Designing an antibody Fv against Streptococcus RadC

This site on the Streptococcus DNA repair protein RadC poses a mixed chemical problem. Its strands offer aliphatic and aromatic side chains, while a neighbouring helix and loops carry charges, many of them acidic. A binder has to cover the greasy surface without leaving those charges stripped of water and short of partners.

Target sequence: MAIYLDTQNRIIEQRTIFIGSVRRSIAEPREILYYACKNMATSVIIVHNHPSGSPEPSENDLQFTQKMKRSCEDIGIICLDHIVIGKYQYYSFREETDVL

Starting Fv: VH: EVQLQESGPSLVKPSQTLSLTCSVTGDSVTNRKWSWIRKFPGNKLEYMGYIYSDGDTYYHPSLKSRISITRDTSKNQYYLQLNSVTTEDTATYYCASGSLSVWGAGTTVTVSS VL: DIVLTQSPATLSVTPGDSVSLSCRASQSVNLYLHWYQQKSHESPRLLIKYVDLSMSGIPSRFSGSGSGTDFTLSINSVETEDFGMYFCQQNKEKLLTFGGGTKLEIK

Co-folded model of the target and the binder:
Amino acid sequence: MAIYLDTQNRIIEQRTIFIGSVRRSIAEPREILYYACKNMATSVIIVHNHPSGSPEPSENDLQFTQKMKRSCEDIGIICLDHIVIGKYQYYSFREETDVL
Amino acid sequence: EVQLQESGPSLVKPSQTLSLTCSVTGDSVTNRKWSWIRKFPGNKLEYMGYIYSDGDTYYHPSLKSRISITRDTSKNQYYLQLNSVTTEDTATYYCASGSLSVWGAGTTVTVSS
Amino acid sequence: DIVLTQSPATLSVTPGDSVSLSCRASQSVNLYLHWYQQKSHESPRLLIKYVDLSMSGIPSRFSGSGSGTDFTLSINSVETEDFGMYFCQQNKEKLLTFGGGTKLEIK
Repeated sequence: MAIYLDTQNRIIEQRTIFIGSVRRSIAEPREILYYACKNMATSVIIVHNHPSGSPEPSENDLQFTQKMKRSCEDIGIICLDHIVIGKYQYYSFREETDVL
Repeated sequence: EVQLQESGPSLVKPSQTLSLTCSVTGDSVTNRKWSWIRKFPGNKLEYMGYIYSDGDTYYHPSLKSRISITRDTSKNQYYLQLNSVTTEDTATYYCASGSLSVWGAGTTVTVSS
Repeated sequence: DIVLTQSPATLSVTPGDSVSLSCRASQSVNLYLHWYQQKSHESPRLLIKYVDLSMSGIPSRFSGSGSGTDFTLSINSVETEDFGMYFCQQNKEKLLTFGGGTKLEIK
């Protein structure tokens, strides 16, 4: 899921985006960035879960987060956070690491 | 599933050093930020700091002169050391993940003579 | 330090009432304001992240609003399991700070 925000941090749109850490070597950020531009968003929050119910990020999740940060910066959009939701716990890349 | 458990003394005398241990299961102590937080009598919460990759730390500015957060990767533990304690350091001490989504049960430490 | 001031300190209500809890920041925290619930003998639980993003499994009666320095947690039709402490927390800076809390108690 991607949450797109305006300059006043109001939610412009929520969009279900298929982000799989287990099926592909590279997630496709193209759809996320398309809707960020279409909505004139200034920032985005990325949220997903794993089929296992574990919030532990994969190496693919880390690489995707780093790629999204760079891509958002290049078009003048802030990737505010990437949150992995588990059954009982969650993981925020902004709060657990320095990658964002 | 990540789990955290604090351990250490429940009573410390003024001017001594408070030392606490957090045992981490379900993740490596090197894979994310790990924090210490304390709750004073009267329900006030204070963020004390964290330890992260390569042992990099961050400390609350008011505690910086007397706090140390360290880790032992072989035991998968991280530690709080608070020097020169006073009765004002009496609190319940929690270890927590950087997201504050996982907390230990907390350990109450009383500082008195 | 960014100081978060919560009011009221205590809120006594009957189940079914709707309530609003206030959090005011000493300087702008933009959208970096989060709400926690802490029941007796439990660790804090995240309810709302980034002002108004409800976490998975949080009842829809909980909602957040505000921006900048003034923030509100609203509970529509309080239930008996909602009684406890509520804290706001900011992470705009590395030094995380918490509000002083609002105790929600049965009247």

Nothing was measured in a lab: the structures were predicted, and each outcome was called from a computed score. Binder residues carry H: or L: for the heavy or light chain, target residues have no prefix, and numbering runs sequentially along each chain. Every step applied several swaps to the current lead, meaning the best design up to that point.

Step 1 was H:K33I/H:Y52S/L:N91S. H:K33 had formed a salt bridge with D98, H:Y52 had rested against T97 and D98, and L:N91 had hydrogen-bonded to R94 and E95. Predicted affinity fell sharply. No reliable pose emerged, but removing several partners of one polar stretch was a plausible cause.

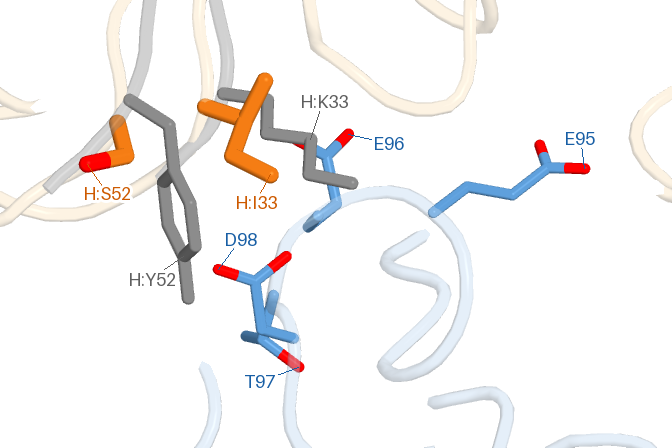
H:K33I and H:Y52S near E96, T97 and D98, with old side chains gray, new ones orange and target residues blue. These views use one predicted model apiece and draw its polar contacts as dashes; some don't hold up in repeat predictions, and the text doesn't count them.

Step 2 tried H:K33A/H:S99A/L:Y32E. Besides the lysine's bridge to D98, this involved the hydrogen bonds from H:S99 to S92 and E96, and the packing of L:Y32 against L80 and R94. The variant was far inferior by the score and could not be placed with confidence. Alanine side chains cannot make polar bonds, and glutamate was probably a poor cover for L80.

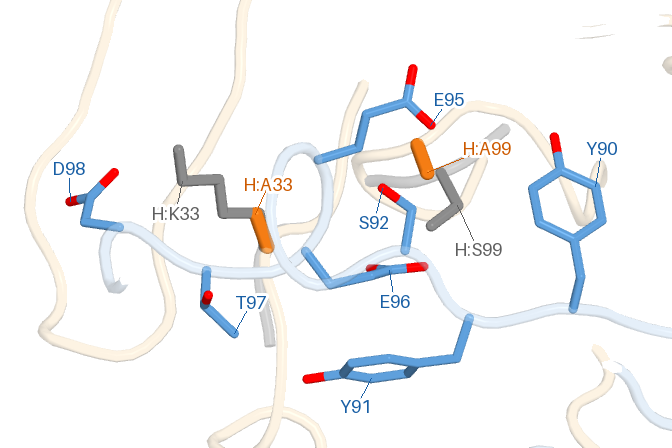
H:S99A and H:K33A beside Y90, S92, E96 and D98.

Step 3 combined H:S101D/H:V102F/L:Y32S/L:K49E. H:S101 had bonded to the Y90 backbone, H:V102 had touched Q89, L:Y32 had covered L80 and R94, and L:K49 had paired with E95. The result was a large drop in predicted affinity, with no dependable structure. The charge reversal facing E95 was an obvious suspect, though it was never tested alone.

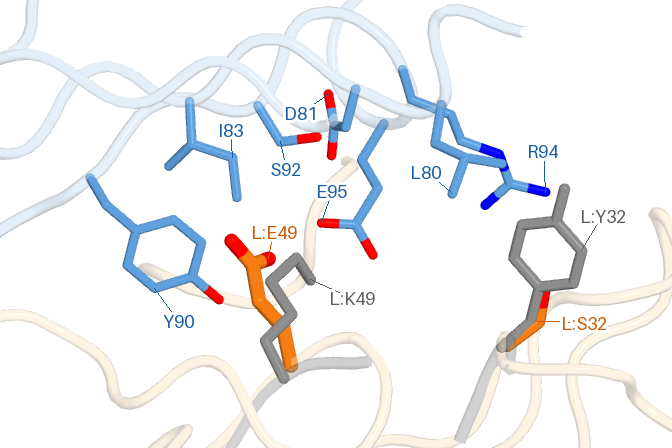
L:K49E and L:Y32S with L80, I83, R94 and E95.

In step 4 the swaps were H:G26N/H:G98D/H:S101G/L:Y50F. H:G26 had grazed E56, the H:G98 backbone had bonded to E96, and H:S101 had met Y90. L:Y50 had lain against I45 while hydrogen-bonding to D81. By the score this was much inferior, and its placement was uncertain. An aspartate near E96 may have been repelled, and phenylalanine lacked the hydroxyl for D81.

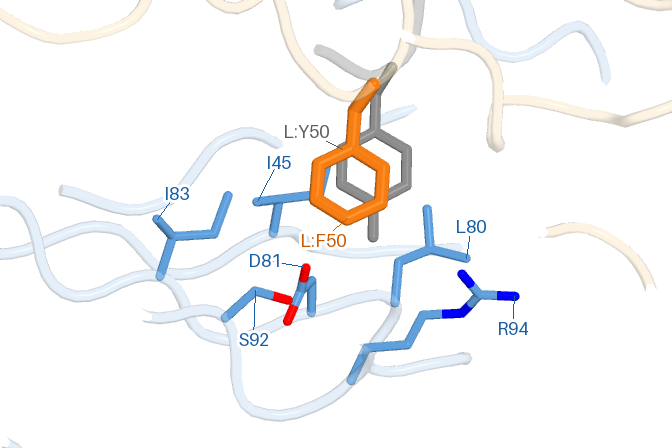
L:Y50F among I45, L80, D81 and I83.

Step 5 made H:K33H/H:Y52N/L:Y50Q, replacing two residues that had held T97 and D98 and the ring that had met I45 and D81. Predicted affinity fell steeply. With no trustworthy pose to inspect, the loss of a full positive charge and two tyrosine rings could only be a suggested explanation.

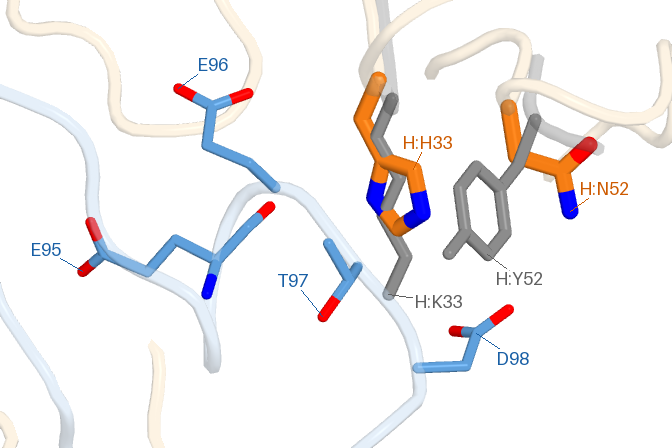
H:K33H and H:Y52N alongside E95 through D98.

Step 6 introduced H:N31F/H:R32V/H:Y52L/L:Y32L. H:N31 had brushed Y91, while H:R32 had leaned on it and bridged to E56 and E96. H:Y52 had contacted T97 and D98, and L:Y32 had contacted L80 and R94. This design proved far inferior by the score and found no convincing pose. Valine could not replace the arginine's salt bridges, which likely contributed.

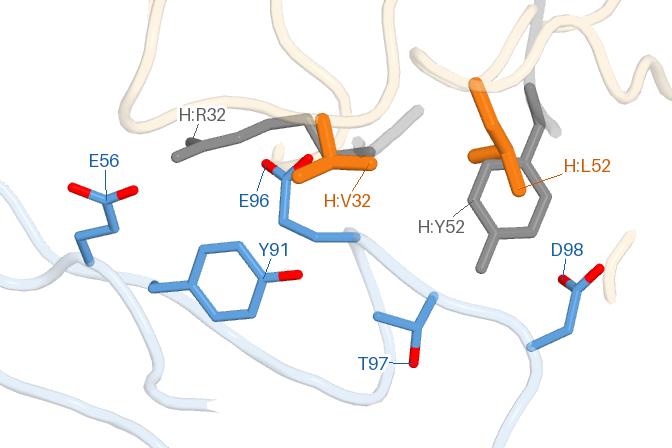
H:R32V and H:Y52L with E56, Y91, E96 and D98.

Step 7 was H:Y52N/H:S101M/L:Y32W, at positions that had faced T97 and D98, Y90, and L80 and R94 respectively. Predicted affinity fell. H:N52 hydrogen-bonded to D98, H:M101 lay against Q89 and Y90, and L:W32 kept the old packing while reaching I78 and bonding to the L80 backbone. However, both H:S99 and position H:101 lost hydrogen bonds to Y90, which may have outweighed those gains.

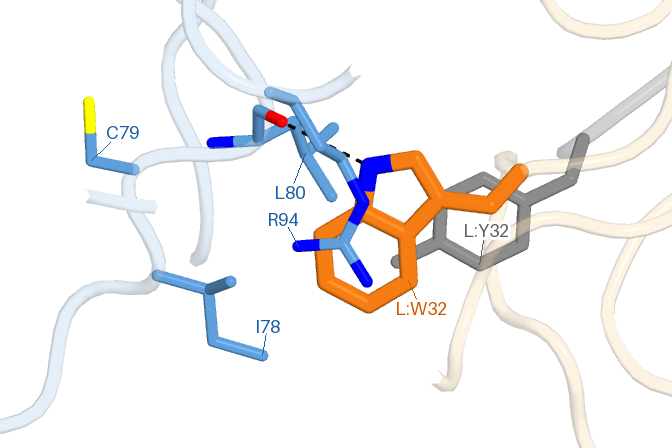
L:Y32W next to I78, C79, L80 and R94.

Step 8 tested H:K33Y/H:Y52N/H:L100M. The first two residues had gripped T97 and D98, whereas H:L100 had only skimmed Y90. The score put the variant far below the current lead. Its binding mode was unresolved, although giving up the lysine beside an acidic stretch was again a candidate reason.

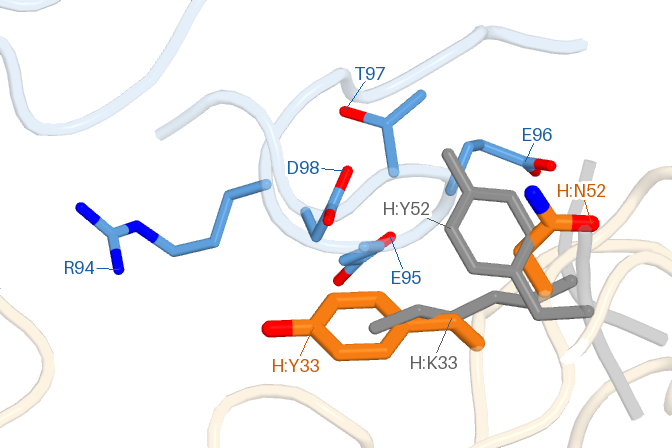
H:K33Y and H:Y52N beside R94 through D98.

Step 9 brought H:R32K/H:Y52K/H:S99I. H:R32 had paired with E56 and E96, H:Y52 had covered T97 and D98, and H:S99 had sat among Y90, S92 and E96. Predicted affinity dropped a long way, leaving the starting Fv as the current lead. No pose was credible. A branched, nonpolar isoleucine probably suited the serine's polar niche badly.

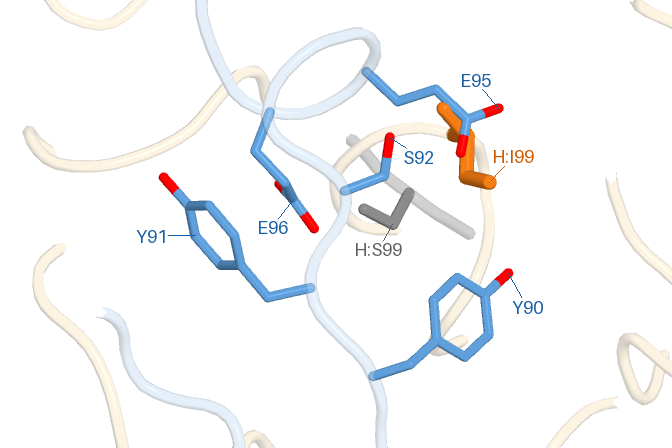
H:S99I among Y90, S92, E95 and E96.

Step 10 applied H:G98Q/H:L100Q/L:D52V. The glycine had bonded to E96 through its backbone, H:L100 had made glancing contact with Y90, and L:D52 had scarcely reached I11. The variant was superior by the score and became the current lead, with all three swaps carried forward. H:Q98 kept the backbone bond and added packing against E95, L:V52 settled onto I11, and H:Q100 remained marginal. Replacing a carboxylate with a hydrophobic group beside I11 plausibly helped, as may the added E95 contact, even though H:Y52 lost its bond to D98 and L:L53 left I3.

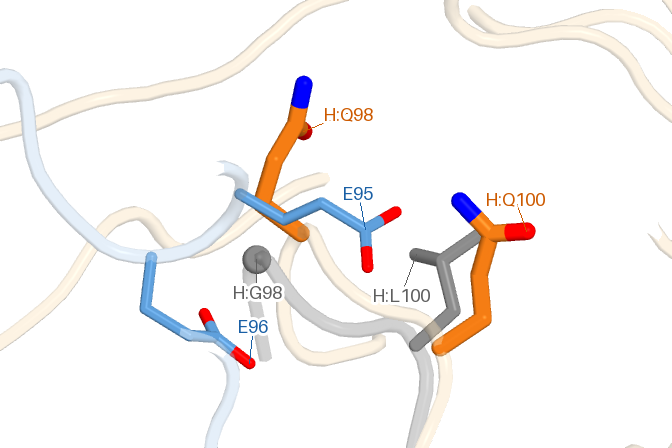
H:G98Q and H:L100Q with E95 and E96.

Step 11 added H:D27N/H:S101I/L:Y32L/L:Y50R to that design. H:D27 had sat near the like-charged E56, H:S101 had bonded to Y90, L:Y32 had met L80 and R94, and L:Y50 had spanned I45, D81 and I83. Predicted affinity went down, and the pose shifted. L:L32 kept both partners, but H:N27 and H:I101 hardly touched the target. L:R50 made only a backbone bond to N9 instead of pairing with D81. Any relief of repulsion was apparently worth less than the contacts surrendered.

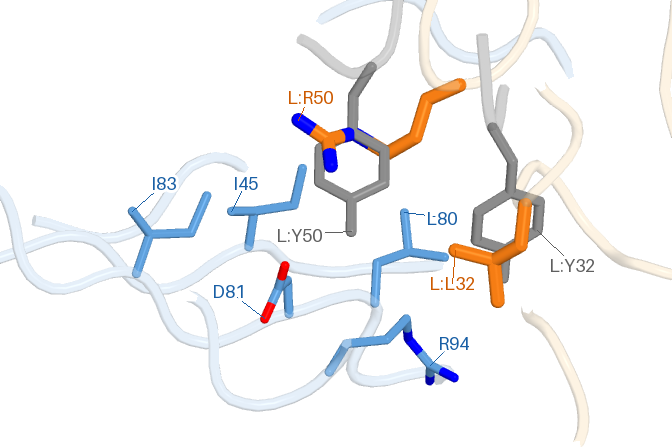
L:Y50R and L:Y32L near I45, L80, D81 and R94.

Step 12 consisted of H:Y52D/L:N30K/L:Y50H/L:V52I. H:Y52 had lain on T97 and D98, L:N30 had bonded to N9, L:Y50 had covered I45, D81 and I83, and L:V52 had touched I11. It came out inferior by the score. H:D52 and L:K30 had no stable partners, while L:I52 stayed on I11. L:H50 preserved the D81 hydrogen bond but lost both isoleucines, suggesting that the bond was only part of what tyrosine supplied.

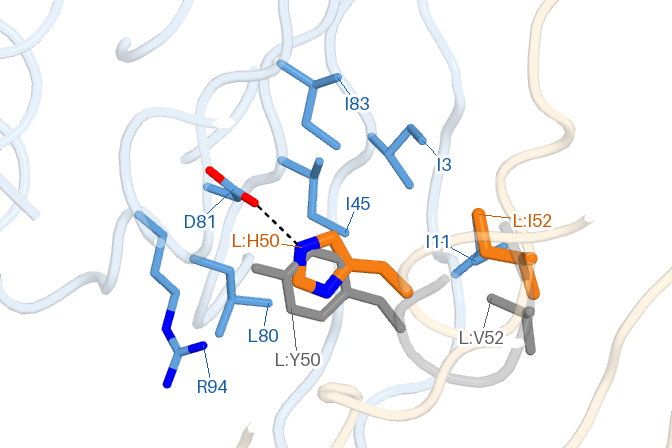
L:Y50H and L:V52I with I11, I45, D81 and I83.

Step 13 was H:Y52P/H:S99N/L:N30D/L:L31V. H:Y52 had contacted T97 and D98, and H:S99 had engaged Y90, E95 and E96. Both light-chain residues had met N9, with L:L31 also touching L80. Predicted affinity was essentially unchanged, and the swaps were not kept. H:N99 bonded to the Y90 backbone, L:D30 reached N9 through its own backbone, and L:V31 retained the leucine's partners. H:P52 had no lasting contact, so either that tyrosine was dispensable or gains elsewhere compensated.

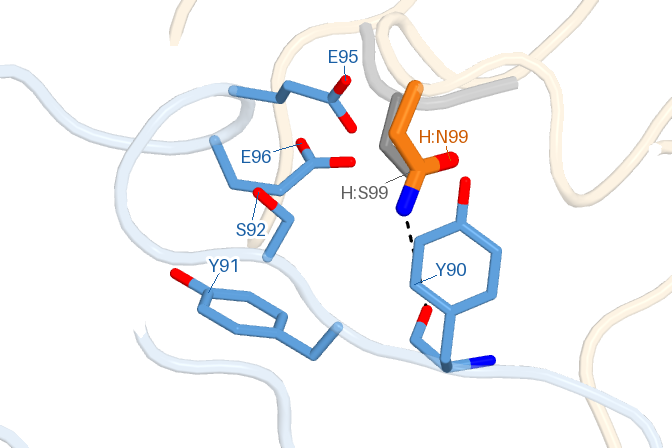
H:S99N beside Y90, S92, E95 and E96.

Step 14 made H:Q98L/L:L31I/L:Y32F/L:L96Y. H:Q98 had contacted E95 and E96, L:L31 had touched N9 and L80, L:Y32 had covered L80 and R94, and L:L96 had lacked a regular partner. Predicted affinity rose, and all four swaps entered the current lead. In a shifted pose, L:I31 nestled against L5, I11 and I45, while L:F32 held L80 and R94 without a hydroxyl. H:L98 only brushed Y90, as L:Y96 did E95. H:S99 gained a backbone-to-backbone bond with Y90, and H:D27 moved away from E56. Better burial of the hydrophobic surface was a reasonable explanation, but no single swap could take the credit.

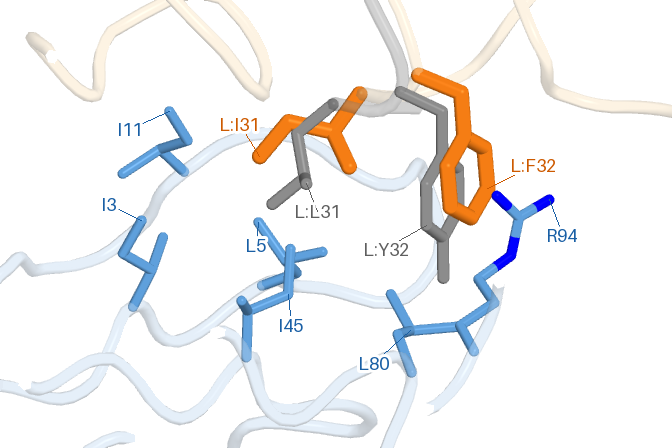
L:L31I and L:Y32F with L5, I11, I45, L80 and R94.

Step 15 tried H:L98F/L:F32M/L:Y50M. H:L98 had been at the edge of Y90, L:F32 had rested on L80 and R94, and L:Y50 had covered I45 and I83 while bonding to D81. The design was far inferior by the score. L:M32 retained only R94, L:M50 retained only I83, and H:F98 merely grazed E95 and E96. Flexible methionines seemingly could not substitute for two flat rings and the D81 bond.

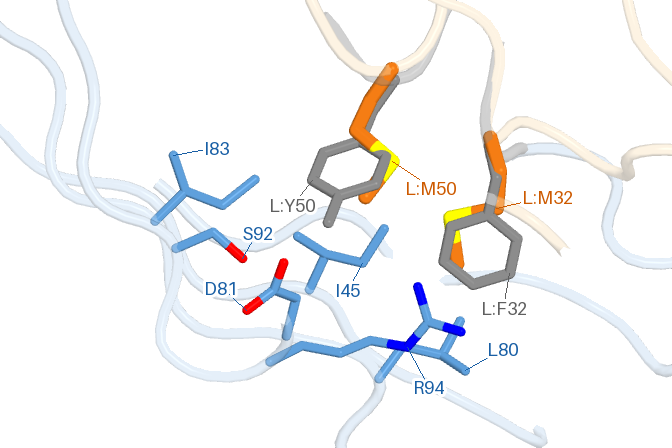
L:Y50M and L:F32M among I45, L80, D81, I83 and R94.

Step 16 combined L:N30R/L:F32I/L:Y50R/L:S56W. L:N30 had bonded to N9, L:F32 had met L80 and R94, L:Y50 had held I45, D81 and I83, and L:S56 had paired backbones with G86. Predicted affinity fell heavily, and the complex could not be modelled with confidence. Losing both rings again was a likely factor, and tryptophan may have crowded the close approach to G86.

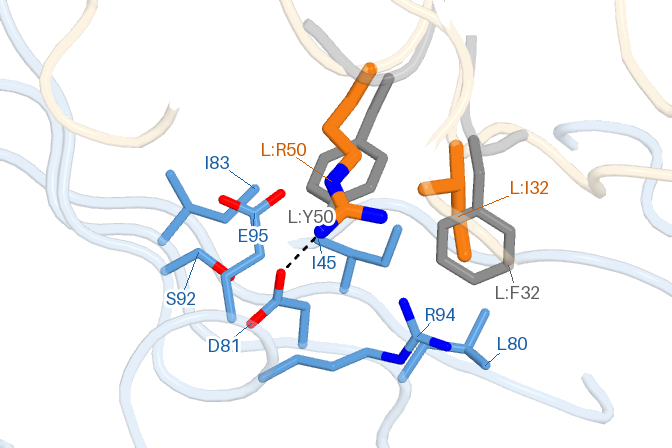
L:Y50R and L:F32I near I45, L80, D81, I83 and R94.

The best design overall came from step 14 and differed from the start by H:G98L/H:L100Q/L:L31I/L:Y32F/L:D52V/L:L96Y. It was far superior to the starting Fv by the score, although its predicted interface was only moderately confident.

Final Fv: VH: EVQLQESGPSLVKPSQTLSLTCSVTGDSVTNRKWSWIRKFPGNKLEYMGYIYSDGDTYYHPSLKSRISITRDTSKNQYYLQLNSVTTEDTATYYCASLSQSVWGAGTTVTVSS VL: DIVLTQSPATLSVTPGDSVSLSCRASQSVNIFLHWYQQKSHESPRLLIKYVVLSMSGIPSRFSGSGSGTDFTLSINSVETEDFGMYFCQQNKEKLYTFGGGTKLEIK

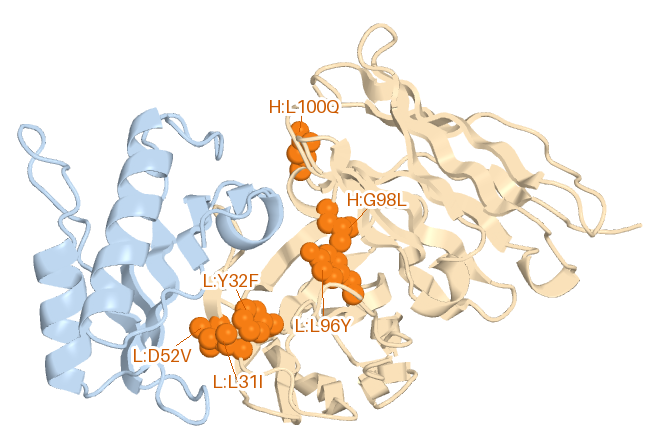
The whole final complex, with the target pale blue, the binder pale orange and side chains that differ from the start as orange spheres.

The predictions favored a light chain that covered the target's hydrophobic surface. That meant aliphatic side chains at L:31 and L:52 around I11, with L:L53 and L:M55 extending the cover over V47, I85 and Y88. They also favored phenylalanine or tyrosine at L:32 against L80 and R94, and tyrosine at L:50, where one residue could pack against I45 and I83 and bond to D81. Every design that replaced L:Y50 was inferior by the score, although swaps always came in groups, so each positional preference remained an inference.

Around that patch, the favored designs gave the target's charges partners: L:K49 for E95, H:R32 for E56, L:N91 for R94 and E95, and a small polar residue at H:99 between Y90 and E96. They also kept H:K33, though only its backbone bond persisted in the final model, while H:52 appeared more negotiable. The predictions argued against acids facing E95 or E96, against removing the basic residues, against nonpolar side chains at H:99, and against trading the rings at L:32 and L:50 for aliphatic or charged groups.